The target, a jacalin-like lectin domain-containing protein from Pontibacter: MELLHWKQENLTSRKYTVSDENGVVGALAFKGWASNDADFSSERINLYFQRKGWLQHDVTICFKDEVIGMSKTSGFGKTTTTLVTGEQFTFGGKASDSSRDLFDEAGSSLMHFEQGSFSNSIGRISIARDIPELTKLLLVATGLYFKHLSQ

The starting binder, a 126-residue nanobody (VHH): QVQLVESGGGLVQPGGSLRLSCAASGFTRAKYLLLVMGWFRQAPGQGLEAVAAIITLGGETYYADSVKGRFTISRDNSKNTLYLQMNSLRAEDTAVYYCAASKSLVNLGIDAFAYWGQGTLVTVSS

A model of the two together, with the target as the first chain:
Amino acid sequence: MELLHWKQENLTSRKYTVSDENGVVGALAFKGWASNDADFSSERINLYFQRKGWLQHDVTICFKDEVIGMSKTSGFGKTTTTLVTGEQFTFGGKASDSSRDLFDEAGSSLMHFEQGSFSNSIGRISIARDIPELTKLLLVATGLYFKHLSQ
Amino acid sequence: QVQLVESGGGLVQPGGSLRLSCAASGFTRAKYLLLVMGWFRQAPGQGLEAVAAIITLGGETYYADSVKGRFTISRDNSKNTLYLQMNSLRAEDTAVYYCAASKSLVNLGIDAFAYWGQGTLVTVSS
């Protein structure tokens, strides 16, 4: 089990940082003052999230110039991200709390996102099993992005 | 039509070097970037052994302990090609080497590798 911490950097909250025991591992920053487009940056990879579609219900996930996945959110707040390989991850939560999970194709939780007891600007990400570092960063970025949009 | 084709095998003396190549075709550029590519080997009378793997996106690499420091996995994303540079070769490295790919970014076990080449023979002998 690995534990990460997320922090929303200020009251207007256009940027999130993610850290482990050794420091910051990545940051998610929304563009401009009103856009839902966002960049995730880290030493290992950089990702771009862009709202697409006529009603902007879809989100593309890009690495450099390549779309590598697309996310769709249902009317019940469940978001499914499908990579161009066909692999899927699902982000959602229980109606009874503000926590969210990110699930693999088998329905097993890979990550659990939660807010702190005394602040909505900090929280934790619990990682249930060993996964490759690049996969971890992709999924952390995706989960934080959709957690932000659900607020 | 997804296809992996290995090349570069052959006969080499102990202490020598070889470079294996694996040409990947039938993947879009974006799909190729999300693959986990790897090399596996099978010596005569033995089971498959994982040798090295690379996550194409970002280039994170993994090696079996028996090859660390001697073998280097790499890729050229402009050519959709995977490489294995094998240095300081030993008789125990004699095997058929297989290129393989997995579309799972969470499961790096052999059971997740769905695409396989036909193999290239490496013989390390005096």

The site combined strand, loop and helical parts of the target. Its hydrophobic residues, including F63, I68, L83, F89 and P132, lay among polar ones such as E66, T85, E87 and E133. The binder's CDR1 covered the region around target E66 and I68, CDR2 reached F63 and the helix beginning at E133, and CDR3 lay between E87 and that helix. All structures and binding effects here were computed, and none was measured. Numbering is sequential along each chain and follows no antibody scheme, and every mutation is in the binder.

The first design, V106T, appeared inconsequential for predicted binding. In CDR3, valine had rested against target F89 and I131. Threonine, similar in shape but bearing a hydroxyl, kept F89, gave up I131 and hydrogen-bonded to target E87. The polar gain may have offset the hydrophobic loss. The starting design was kept.

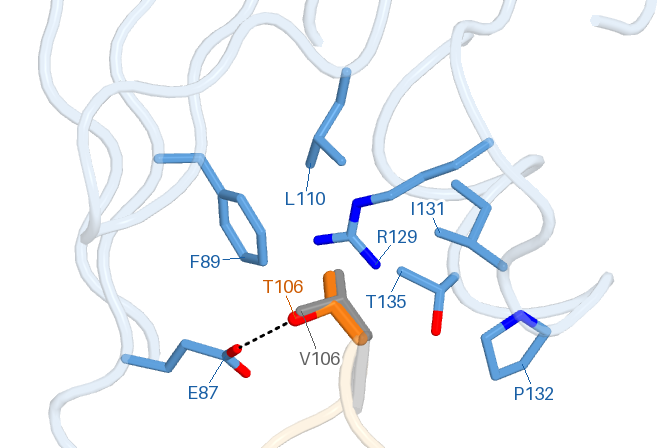
V106T near target E87, F89 and I131, with the old side chain gray, the new one orange and target residues blue. Here and below, any dashes link polar atoms that lie close in one sampled model; the discussion ignores those that don't recur across predictions.

All told, the L57F variant was predicted to bind the target about as well as the start. Leucine at this CDR2 position had touched target F63, while phenylalanine also reached I45, L134 and L138. Elsewhere, binder K103 gained a backbone hydrogen bond to target T85, and binder V106 lost target I131. A wider hydrophobic footprint thus brought no clear benefit, and leucine stayed.

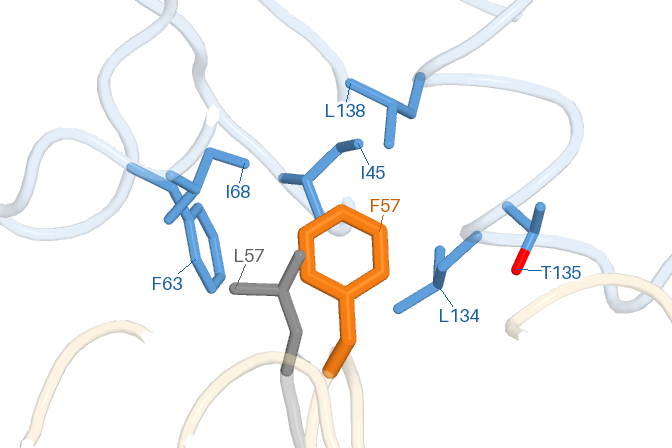
L57F among target I45, F63, L134 and L138.

For L105Y, the computed verdict was a severely impaired binder. In CDR3, leucine had fitted against target L83 and T135 while its backbone hydrogen-bonded to E87 and T135. With tyrosine, the nanobody could not be placed reliably, so there were no new contacts to examine. A long, rigid ring with a polar tip probably did not fit where the backbone lay so close to the target.

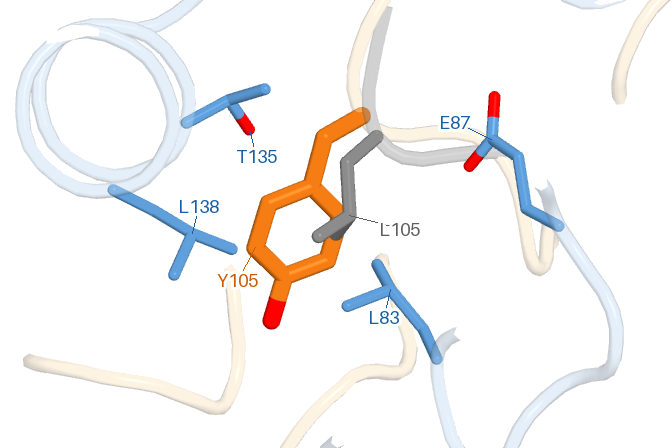
L105Y beside target L83, E87, T135 and L138.

Against the target, E60K+L105T made for a far worse predicted binder than the start. In CDR2, E60 had hydrogen-bonded to the backbone of target E133 and L134. The beginning of a helix exposes amide groups that suit a carboxylate better than a lysine, and threonine offers less hydrophobic reach than binder L105 had. No dependable complex emerged, and either mutation could have been responsible.

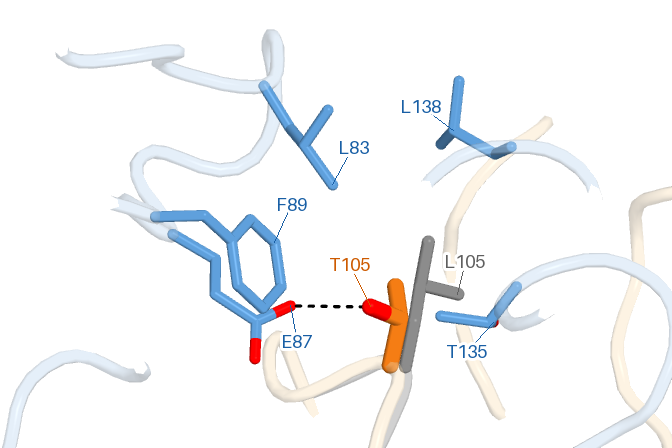
L105T with target L83, E87, F89 and T135.

With T56A, predicted binding improved over the starting design. Threonine in this CDR2 position had made no lasting target contact, and alanine only grazed target L134. The neighboring binder L57, however, now reached target L134 and L138, although binder V106 lost target I131. Removing a branched side chain may have let the loop settle against the helix. T56A became the best design so far.

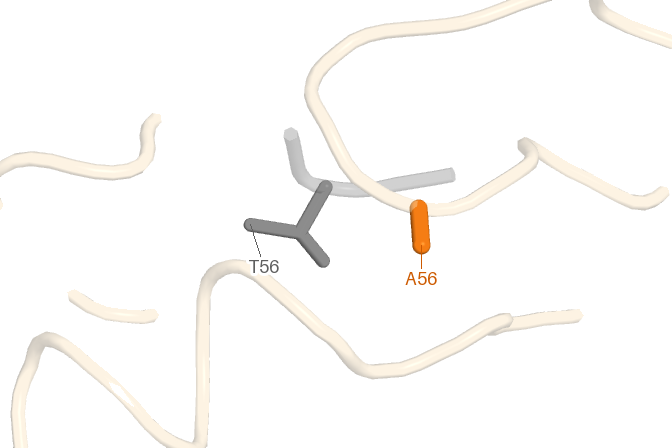
T56A, with no target residue near enough to be drawn.

Introduced into this T56A binder, R29F was a setback for modelled binding. The CDR1 arginine had formed a salt bridge with target E66 and a hydrogen bond to the backbone of target K64. Phenylalanine still leaned on E66 but could supply neither polar interaction, which likely explained the decline. Binder L57 also lost target L138, and gains at binder E60 and V106 did not compensate.

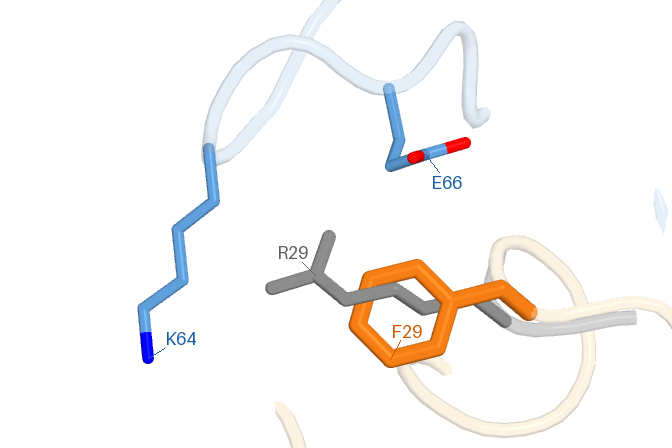
R29F next to target K64 and E66.

R29S+L57A appeared detrimental to predicted binding, again relative to the T56A design. Serine hydrogen-bonded to target E66 but lacked arginine's salt bridge and its bond to target K64. Alanine retained target F63 but fell short of L134 and L138. New contacts from binder A30 and K103 to target V84 and T85 did not make up the difference. Both truncations plausibly cost something, though their shares could not be separated.

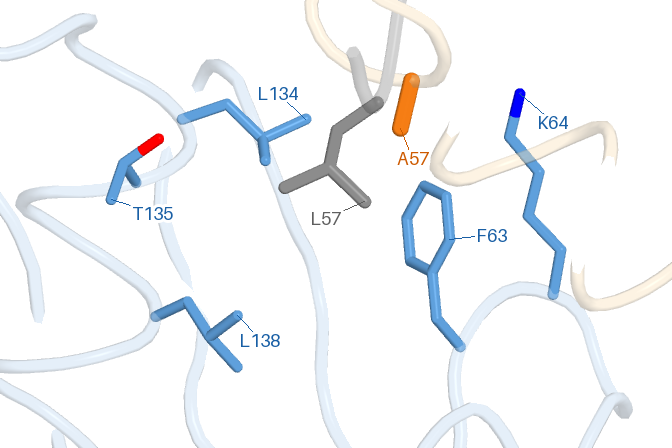
L57A near target F63, L134 and L138.

Overall, the K103G+F113Y variant was computed to bind more strongly than the best design so far. In CDR3, lysine had lain against target T85, whereas glycine hydrogen-bonded to it through the backbone. Binder position 113 had no persistent target contact before or after. Binder L33 also picked up target K64, and binder V106 regained target I131. The loop may have seated itself better, but neither mutation was tested alone. Both were carried forward with T56A.

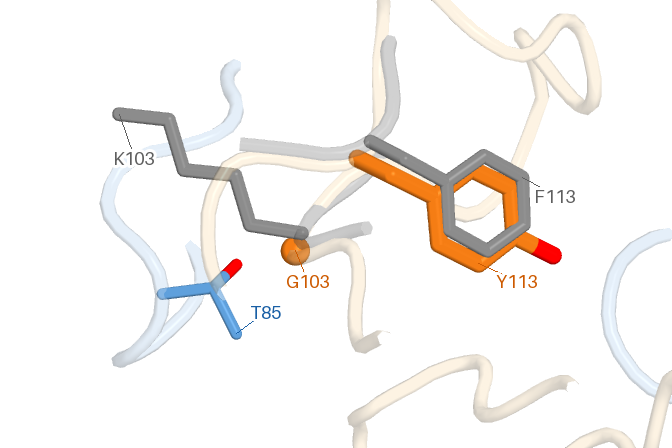
K103G+F113Y, shown with target T85.

The verdict on I55F was a further improvement in predicted binding. Both isoleucine and phenylalanine at this CDR2 position sat against target P132, and aromatic rings often pair well with proline. Nearby, binder E60 gained a salt bridge to target R44, while binder V106 again lost target I131. The benefit may have come from the ring, the salt bridge or both. I55F joined the best design so far.

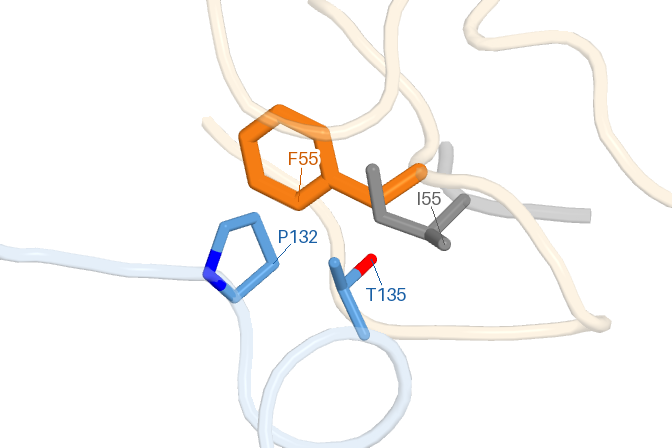
I55F beside target P132 and T135.

On that background, L33F made for a worse binder in the prediction. In CDR1, phenylalanine touched target F63, K64 and E66 just as leucine had, so the local contacts did not explain the result. The salt bridge between binder E60 and target R44 disappeared, perhaps because the bulkier ring shifted the nanobody. Leucine was retained.

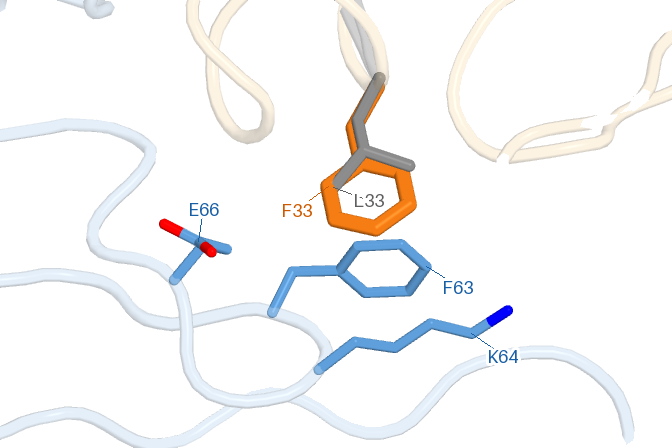
L33F with target F63, K64 and E66.

With L105N+V106D, computed binding deteriorated sharply versus the best design so far. Binder L105 had been nestled against target L83 and T135, and binder V106 against target F89 and L110. The variant had no trustworthy bound arrangement. Burying an amide and a carboxylate on this largely hydrophobic surface would be costly, and nearby target E87 and D104 might also have repelled the aspartate.

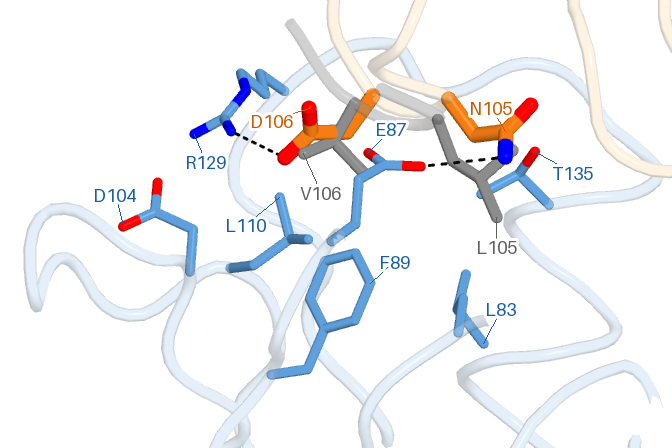
L105N+V106D among target L83, E87, F89, D104 and L110.

Introduced together, A30R+L105F were a major setback for predicted binding. In CDR1, alanine had touched target E66, an acidic neighbor that might in principle welcome arginine, but the binder's position became too uncertain to assign contacts. Phenylalanine kept binder position 105 hydrophobic, so the result, like that of L105Y, suggested a problem with ring size or shape. A contribution from A30R could not be excluded.

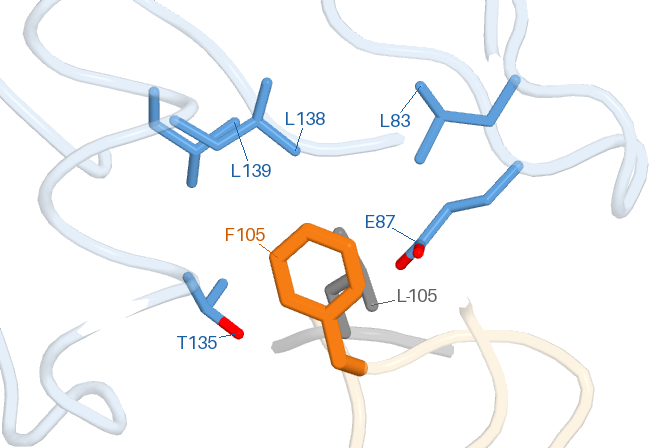
L105F laid onto the earlier design's pose, near target L83, T135, L138 and L139.

G103S appeared to matter little for modelled binding. Serine rested against target T85 in place of glycine's backbone hydrogen bond. Meanwhile, binder K31 gained target V84 and binder A30 lost target E66. This CDR3 position seemed to accept either small residue, suggesting that the hydrogen bond was dispensable. The best design so far kept its glycine.

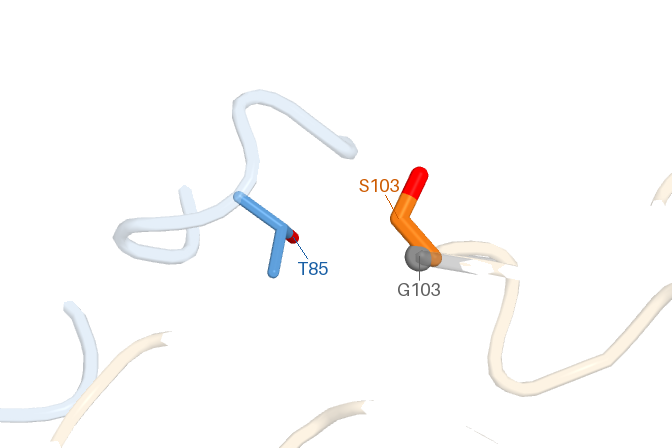
G103S next to target T85.

All told, the L34W variant was expected to bind much more weakly than the best design so far. The CDR1 leucine had contacted target I68, L83 and T85. Tryptophan kept I68 but otherwise met target I45, F63 and L134. Along the same loop, binder R29 lost its bond to target K64, binder A30 lost target E66, and binder L33 lost target F63. The large indole probably displaced CDR1, outweighing gains at binder F55 and L105.

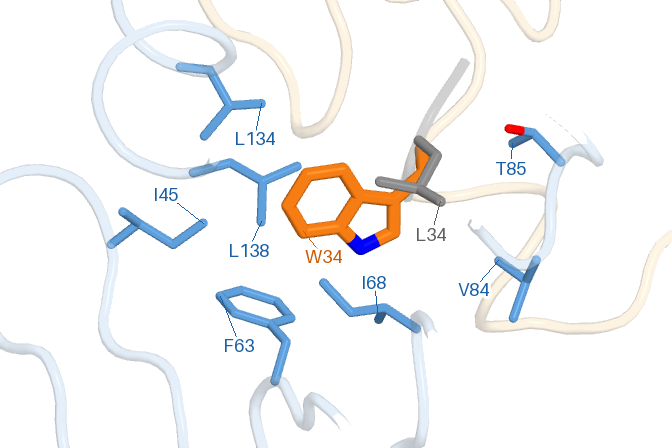
L34W among target I45, F63, I68, T85 and L134.

For G58K, the predicted verdict was a greatly impaired binder. The CDR2 glycine had only brushed target R44 and L134, and with lysine no reliable binding mode was found. A long, positive side chain may have crowded the site or been repelled by target R44. Alternatively, the loop may have needed a backbone shape that glycine adopts most easily.

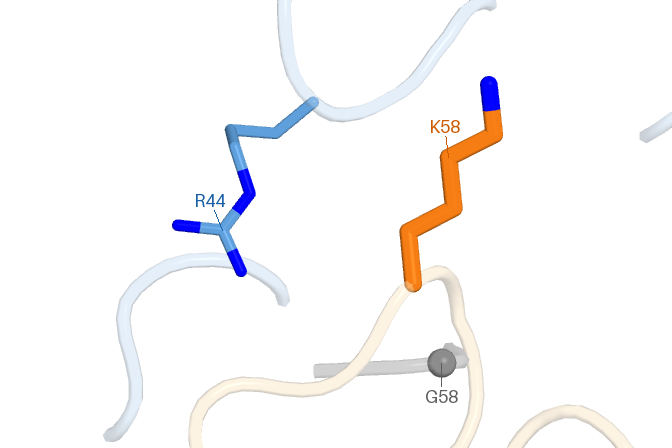
G58K beside target R44.

Against the target, V106Q made for a far worse computed binder than the best design so far. Valine had lain on target F89 and L110, while the glutamine variant could not be positioned with any certainty. Since threonine had been tolerated here in the starting design, polarity alone seemed an unlikely cause. The site more probably preferred a short, branched side chain.

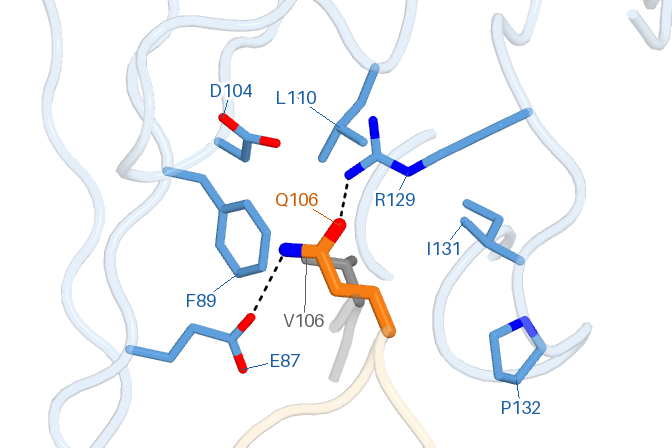
V106Q near target E87, F89, L110 and I131.

The best design overall carried I55F+T56A+K103G+F113Y and was predicted to bind far better than the start, with a confidently modelled interface.

Its sequence: QVQLVESGGGLVQPGGSLRLSCAASGFTRAKYLLLVMGWFRQAPGQGLEAVAAIFALGGETYYADSVKGRFTISRDNSKNTLYLQMNSLRAEDTAVYYCAASGSLVNLGIDAYAYWGQGTLVTVSS

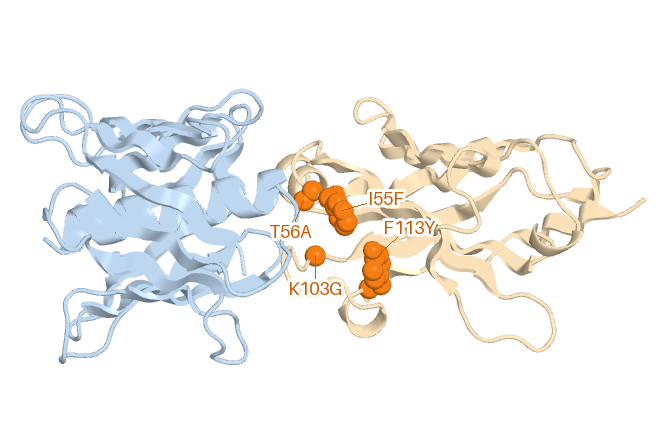
The whole final complex, with the target pale blue, the binder pale orange and side chains that differ from the start as orange spheres.

For this target, the predictions favored compact hydrophobic side chains at the core of the interface: binder L105 against target L83 and T135, binder V106 against target F89 and L110, and binder L34 against target I68, L83 and T85. Threonine could stand in for the valine, but every design that replaced binder L105 fared far worse, although only tyrosine was tried alone.

Around that core, they favored binder R29 paired with target E66 and leucine at binder position 33. In CDR2, the preferred arrangement was F55 on target P132, small residues at 56 and 58, and leucine or phenylalanine at 57 facing target F63 and the helix. Binder E60 bridged target R44 and the E133 backbone, and binder S104 hydrogen-bonded to target E87, though neither role was tested in isolation. Glycine or serine at binder position 103 did well alongside Y113. The changes to avoid in the binder, by these predictions, were aromatic rings at 29, 33, 34 and 105, lysine at 58, glutamine at 106, and polar replacement of L105 and V106 together.